# Designing a minibinder for a HicB family antitoxin

How can a small helical protein grip a surface where greasy side chains lie among charges and exposed backbone? It must cover the nonpolar patches while giving polar groups a substitute for the water they lose. Our target, a type II toxin-antitoxin system HicB family antitoxin from Micromonosporaceae, poses this problem across its strands, loops and a neighbouring helix.

Target sequence: MKTYTAKARRSDGWWAISVPEIKGVHSQARRLGQVEAMARDAIALFLDVSPRSFKVQVDPELSEEVVDARLARAELIKAQQRADEATKRALRKLLAANLSVREAADLVGVSPGRVSQLVPSKKTAPSAKAMPKQGSRGKKGSAAATPRQPAGI

Starting binder: VLRALERLEESGDSTPAEIPFKINRILQSYDKEELQNPEVKRAIEKILTKIAKKFGVDINPKIFLEAVSQ

Backbone model:
């Protein structure tokens, strides 16, 4: 089954449609979502075939600004994935070294609730923090950290 | 070219889906240079508007003229 390309270019407030594989096939659509149907009708009429006998792939021309935005958003997604993985690794190491959830959160720069979401633990973290031998684990000695503005990531 | 478009407007056997195709075919059969004359373009846009209204199709006449300039 053949596949034809519906190239769509923004022009005069509409989408101008051309089909590069077939000279002379042109159409138009008011909205991008109508491009496939309009191209399908034009191709079927031009070739005198059933509109269901082929596939249409819509290929909108993208401005430089749109391409830049799509690339930047893709990089943001990748960066978020990398940060999540690095955060999980660091939190696992810190909790395995017997730091409390609050201490691990402070060191990584996330909220204590976020630590629990990223590294759910059944019995490990709490037992690891009975560390009165160190830093007298009062509940509030270490102030600083958390409540200040846990603007979360 | 205007007479061919007028015949399309007067025809009774075209479906709305066929109208954009038939408009493009008519325009493609004429010299690009002839179609670039501003008075001819304006007259074409007027008749295309009438055709769209008669057949209930949603078209932009300027896109048809752009397509044949290619």
């Amino acid at each position: 089954m053949k596949t034809y390309t519906a190239k769509a270019r923004r022009s005069d407030g509409w989408w101008a449609i051309s089909v590069p594989e077939i000279k002379g096939v042109h159409s138009q659509a008011r909205r991008l979502g109508q491009v496939e149907a309009m191209a399908r009708d034009a191709i079927a009429l031009f070739l005198d075939v059933s509109p269901r006998s082929f596939k249409v792939q819509v290929d909108p021309e993208l401005s430089e600004e749109v391409v830049d935005a799509r690339l930047a958003r893709a990089e943001l997604i990748k960066a978020q994935q990398r940060a999540d993985e690095a955060t999980k690794r660091a939190l696992r190491k810190l909790l395995a070294a017997n730091l409390s959830v609050r201490e691990a959160a402070d060191l990584v720069g996330v909220s204590p609730g976020r630590v629990s979401q990223l590294v759910p633990s059944k019995k490990t973290a709490p037992s690891a923090k009975a560390m009165p031998k160190q830093g007298s684990r009062g509940k509030k000695g270490s102030a600083a950290a958390t409540p200040r503005q846990p603007a979360g990531i | 070219v205007l007479r061919a478009l007028e015949r399309l407007e007067e025809s009774g056997d075209s479906t709305p889906a066929e109208i954009p195709f038939k408009i493009n075919r008519i325009l493609q059969s004429y010299d690009k240079e002839e179609l670039q004359n501003p008075e001819v373009k304006r007259a074409i846009e007027k008749i295309l508007t009438k055709i769209a209204k008669k057949f209930g199709v949603d078209i932009n006449p300027k896109i048809f003229l752009e397509a044949v300039s290619q």

All structures and binding outcomes here are computed predictions, with nothing measured in the laboratory.

Initially, the binder's helix 2 lies against target L45, F46, H26 and G24, while a loop and helix 5 cover the region around target W14, Q28 and R9. Each step edits the parent sequence, meaning the best design so far, and is compared with it.

## Step 1

Problem: What happens when we combine E18W in helix 2 with I63V, E66P and A67L in helix 5?

Solution: A large predicted loss follows, with no reliable placement of the binder. Binder E66 can no longer pair with target R9, and proline may disturb the helix, but any of these edits could contribute.

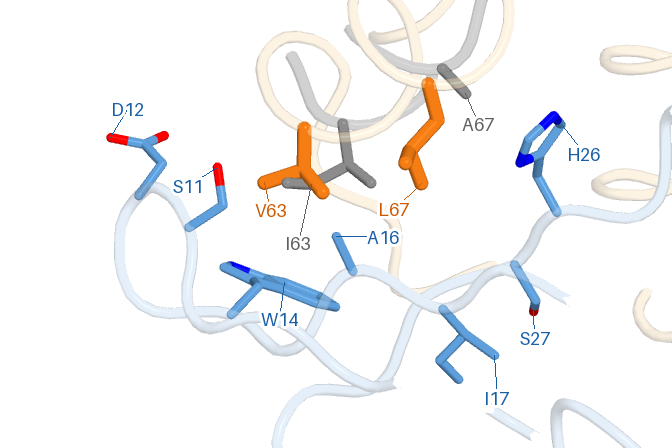
I63V and A67L near target W14, A16 and H26, with old side chains gray, new ones orange and target residues blue. Throughout, dashed lines are the polar contacts of just the one model drawn; the text goes by what most predictions agree on, which may be fewer bonds.

## Step 2

Problem: How does the binder fare with V40T in helix 4 and K62W in helix 5?

Solution: It is a better predicted binder and becomes the parent sequence. Position 40 makes no lasting target contact, and tryptophan, like lysine before it, only grazes target D12. Binder Q28 also stops resting against target G24, so the contacts do not explain the gain.

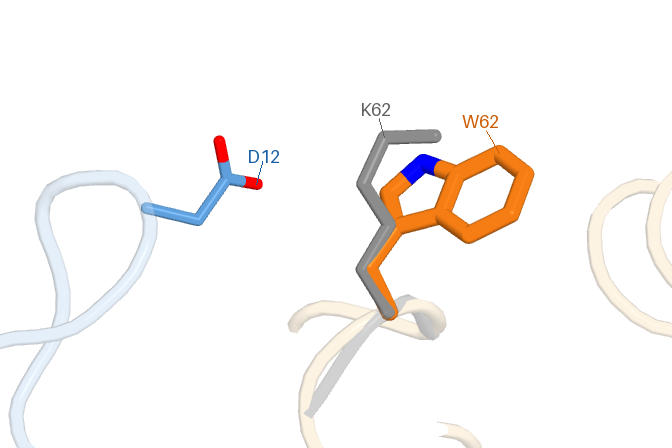
K62W beside target D12.

## Step 3

Problem: What should we expect from E18A, P20Q, D58Y and A67L?

Solution: The set is predicted to be very damaging, and its docking is uncertain. In the parent sequence, loop residue D58 lies against target W14 and forms a salt bridge with target R30. Tyrosine lacks the necessary charge, which may matter alongside the shortening of binder E18 beside target L45.

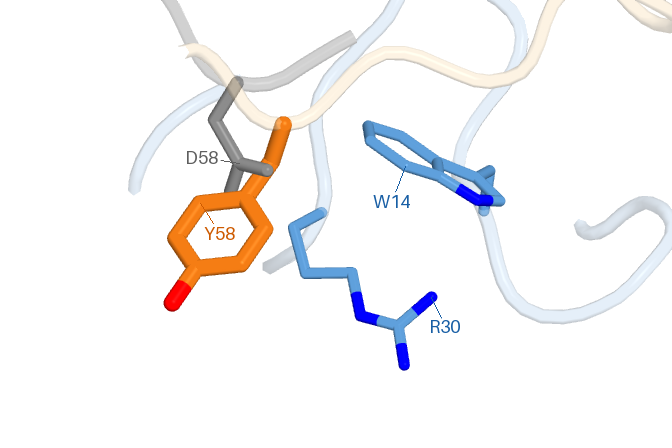
D58Y with target W14 and R30.

## Step 4

Problem: Where do F21Y in helix 2 and L48V in helix 4 take us?

Solution: They are predicted to be tolerated, without a gain, and are not kept. Tyrosine preserves the aromatic ring that meets target L45 and F46, while position 48 stays off the interface. Elsewhere, binder Q28 and I59 gain packing, but binder N60 loses its hydrogen bond to the backbone of target D12.

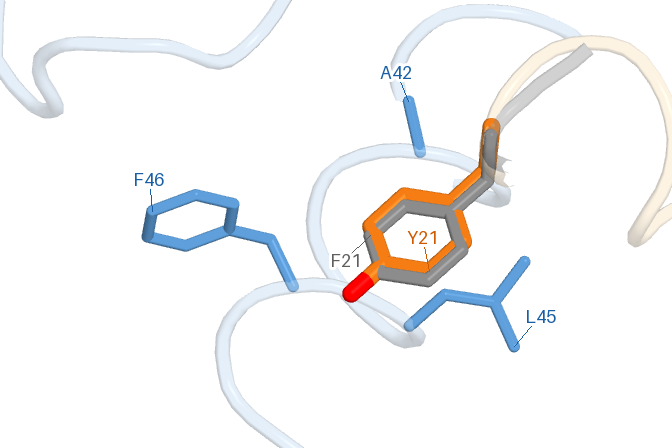
F21Y among target A42, L45 and F46.

## Step 5

Problem: What follows from N24Q, I59K, F64V and E66F?

Solution: The predicted effect is strongly negative, and no convincing complex emerges. Binder N24 normally hydrogen-bonds to the backbone of target H26, a geometry that longer glutamine may miss. Removing binder F64's ring from target Q28, or binder E66's charge from target R9, could matter as much.

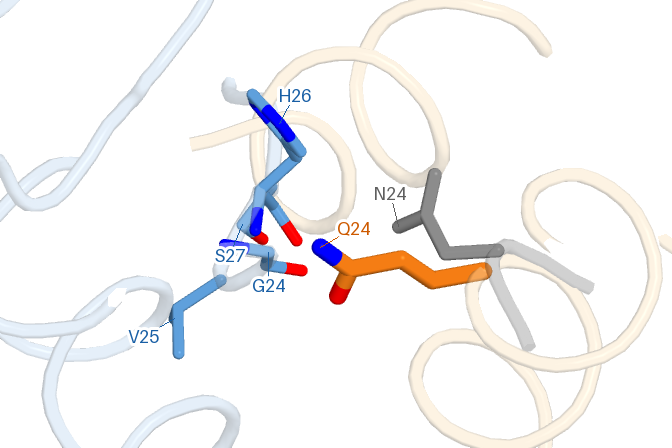
N24Q, laid onto the earlier design's pose, near target G24, V25, H26 and S27.

## Step 6

Problem: Suppose we make S14L, F21Y, F55H and I63L. What changes?

Solution: The combination is predicted to be advantageous, and all its edits enter the parent sequence. Binder Y21 still covers target L45 and F46. Binder L63 retains target S11, A16 and Q28, though here it loses W14, and binder A17 and Q28 settle against target D41 and G24, respectively. Leucine generally suits helices better than isoleucine, but we cannot separate that possibility from the other edits, including those at 14 and 55, which lack persistent target contacts.

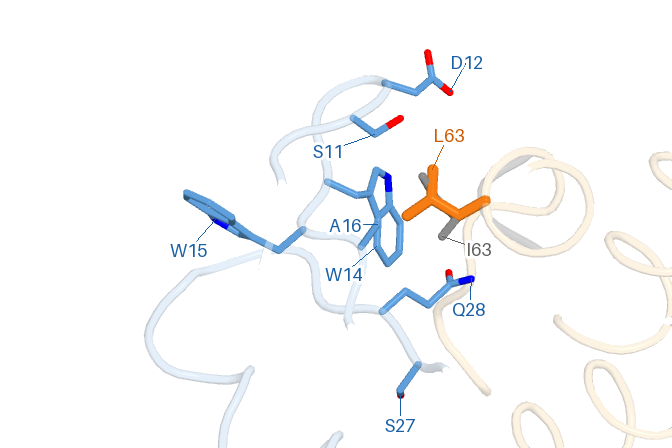
I63L near target S11, W14, A16 and Q28.

## Step 7

Problem: What do D58E in the loop and E66F in helix 5 do together?

Solution: They make a much poorer predicted binder. E58 still touches target W14 but loses the salt bridge to target R30, suggesting that reach matters as well as charge. F66 leans on target R9, giving up both the ion pair with it and the hydrogen bond to target S11.

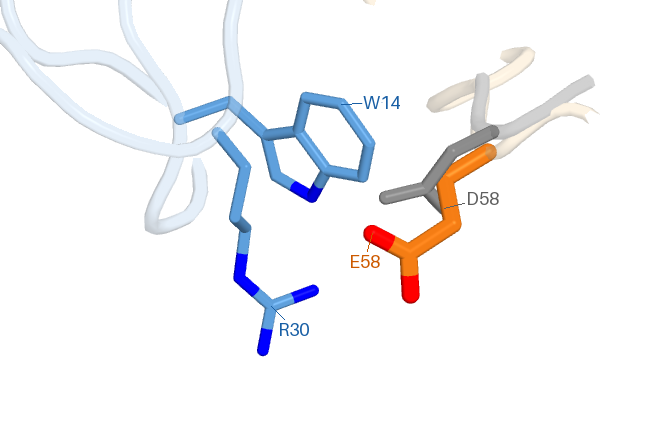
D58E alongside target W14 and R30.

## Step 8

Problem: How would you judge D58Q, L63Y, E66Y and A67V?

Solution: They are predicted to be severely harmful, leaving the binding arrangement unresolved. The acidic partners of target R30 and R9 both disappear. Tyrosine may also be too bulky where binder L63 nestles among target S11, A16 and Q28.

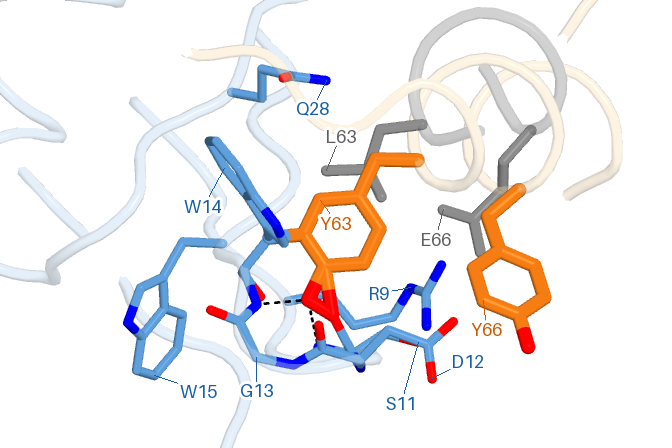
L63Y and E66Y near target R9, S11, W14 and Q28.

## Step 9

Problem: What if asparagine enters helices 2 and 5, through R25N and W62N?

Solution: We get a predicted loss. N62 gains a hydrogen bond to target D12, but N25 loses the contact that the long arginine makes with target F46. A surface hydrogen bond competes with water, so it may not repay the lost packing.

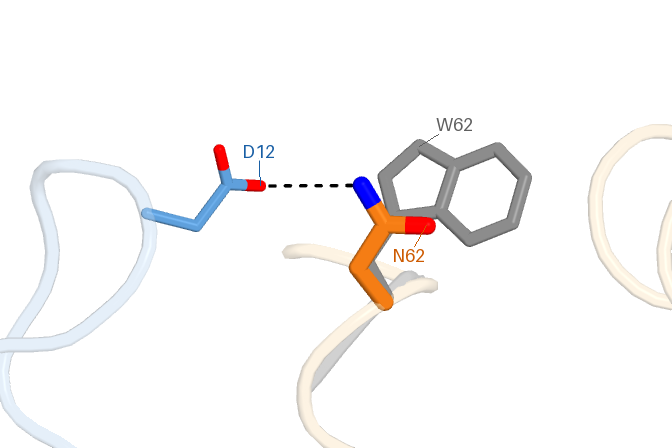
W62N beside target D12.

## Step 10

Problem: How does the design respond to A17G in helix 2 and N60G in the loop?

Solution: The predicted loss is large, and the binder finds no dependable position. Binder N60 ordinarily rests on target W14 and hydrogen-bonds to both the side chain and backbone of target D12, while binder A17 touches target D41. Glycine removes these binder side chains and probably loosens the backbone too.

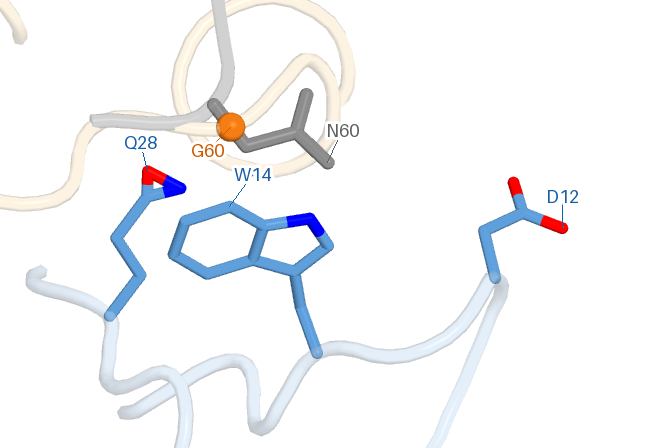
N60G with target D12, W14 and Q28.

## Step 11

Problem: What comes of the aromatic edits D58W and F64Y?

Solution: They are predicted to be highly damaging, with no trustworthy bound structure. Tryptophan cannot replace aspartate's salt bridge to target R30 and may crowd target W14. The added hydroxyl at binder position 64, near target Q28, could also contribute.

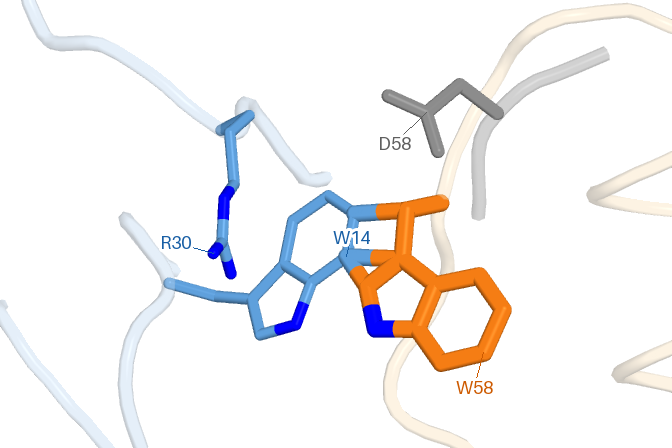
D58W next to target W14 and R30.

## Step 12

Problem: What happens if two helical alanines grow, through A17V and A67E?

Solution: The predicted effect is sharply negative. V17 still meets target D41, and E67 adds a salt bridge to target R9 and a hydrogen bond to target H26. Yet binder E18 loses target L45. Perhaps the larger residues shift the fit, or the new charge repels binder E66.

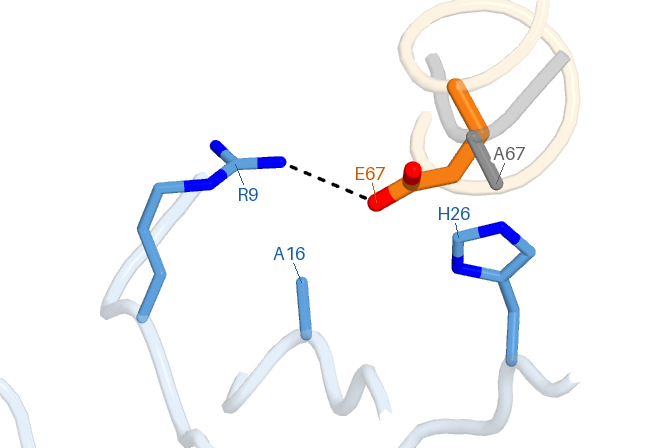
A67E among target R9, A16 and H26.

## Step 13

Problem: What is your forecast for R25Y in helix 2 with N60S in the loop?

Solution: This is a far poorer predicted binder, whose placement is unclear. Serine can hydrogen-bond, but it may be too short to reproduce asparagine's links to target D12. Replacing binder R25 beside target F46 may share the blame.

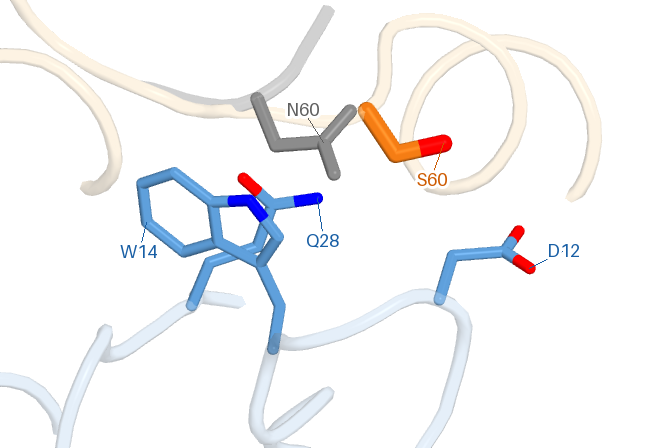
N60S near target D12, W14 and Q28.

## Step 14

Problem: What if A17P and P20L move a proline earlier in helix 2?

Solution: The pair is predicted to be helpful and joins the parent sequence. P17 keeps alanine's contact with target D41, while L20 brushes target S27 and M38, where P20 has no stable partner. Proline is usually easier to accommodate toward a helix's start, so the benefit may lie partly in the binder's own shape.

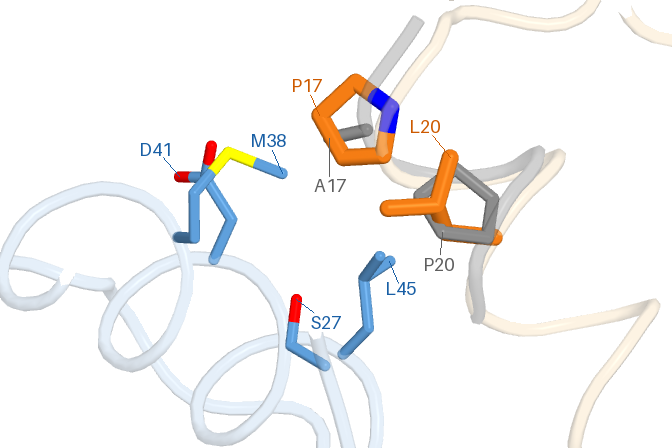
A17P and P20L with target S27, M38, D41 and L45.

## Step 15

Problem: How do P17R, D58E, I59T and Q70A add up?

Solution: They amount to a large predicted loss. R17 gains a salt bridge to target D41, and T59 a hydrogen bond to target Q28. However, E58 loses target R30 and scarcely reaches W14, binder E18 leaves target L45, and A70 drops a faint contact with target R9. The new polar links apparently cannot compensate.

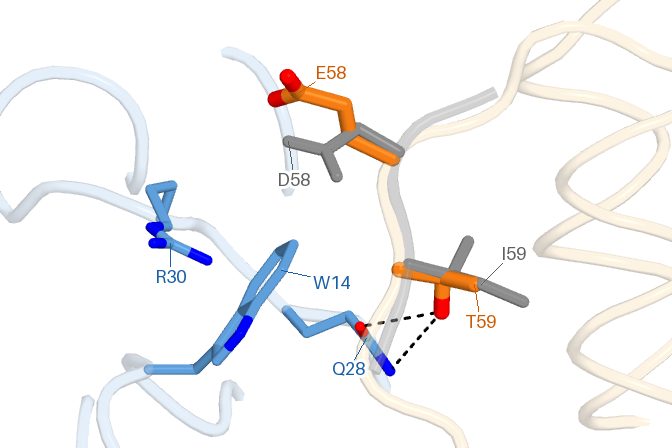
D58E and I59T near target W14, Q28 and R30.

## Step 16

Problem: What do F64L and E66Q do in helix 5?

Solution: They are predicted to be harmful. Q66 keeps the hydrogen bond to target S11 but loses the salt bridge to target R9, and L64 only skims target Q28. Binder N60 also loses its bond to the backbone of target D12. Both charge and ring size may matter.

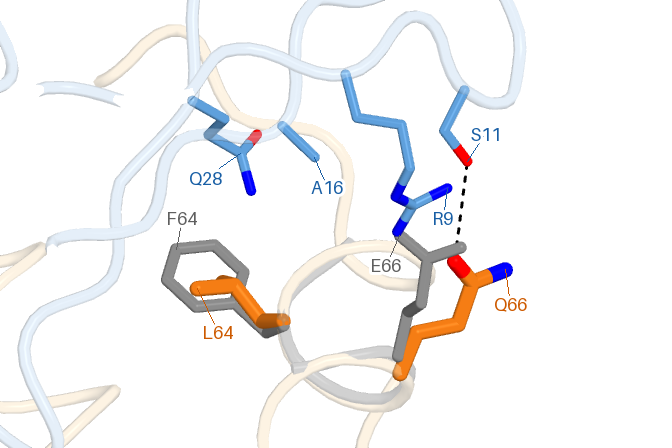
E66Q and F64L with target R9, S11, A16 and Q28.

## Step 17

Problem: What if T40V and L63I restore two starting residues?

Solution: The predicted effect is negative, so the parent sequence stands. At position 63, either isomer now contacts target S11, W14, A16 and Q28, and position 40 remains off the interface. The contacts leave this difference unexplained.

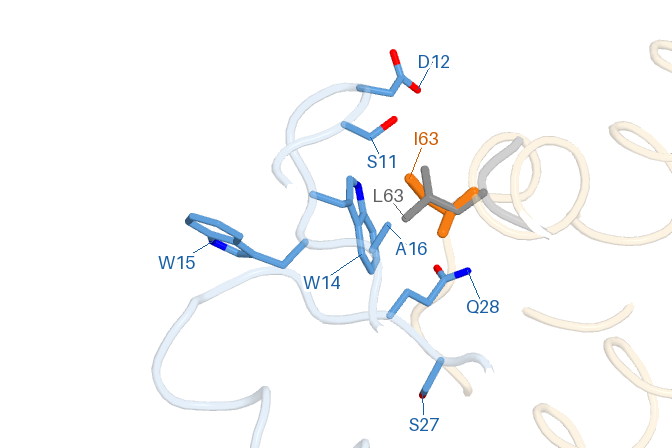
L63I among target S11, W14, A16 and Q28.

## What this target wants

The best design comes from step 14 and is a far better predicted binder than the start. It carries S14L, A17P, P20L, F21Y, V40T, F55H, K62W and I63L, and its interface is modelled with confidence.

Final binder: VLRALERLEESGDLTPPEILYKINRILQSYDKEELQNPETKRAIEKILTKIAKKHGVDINPWLFLEAVSQ

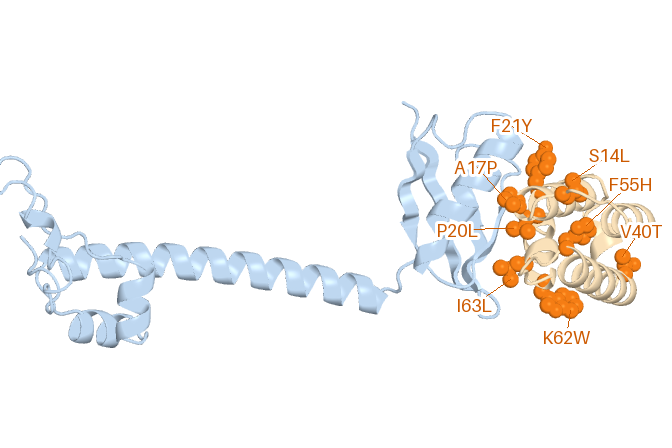
The final complex, with the target pale blue, the binder pale orange and side chains that differ from the start as orange spheres.

The predictions favor short, precisely placed polar residues in the binder's loop: aspartate at 58 for target R30 and asparagine at 60 for target D12, both lying against target W14. In helix 5, they favor glutamate at 66 for target R9 and S11, leucine at 63 against the strands, phenylalanine at 64 on target Q28, and a small alanine at 67 beside target H26.

In helix 2, the favored arrangement puts an aromatic ring at 21 on target L45 and F46, with binder E18 also against L45. Binder N24 and Q28 offer amides to the target's backbone, while proline at 17 and leucine at 20 are favored as a pair.

Because the edits always come in groups, each preference is an inference. Still, the predictions argue against removing the charges at 58 and 66, lengthening 58, shortening 60 or enlarging 67, even when the same variant gains new polar contacts.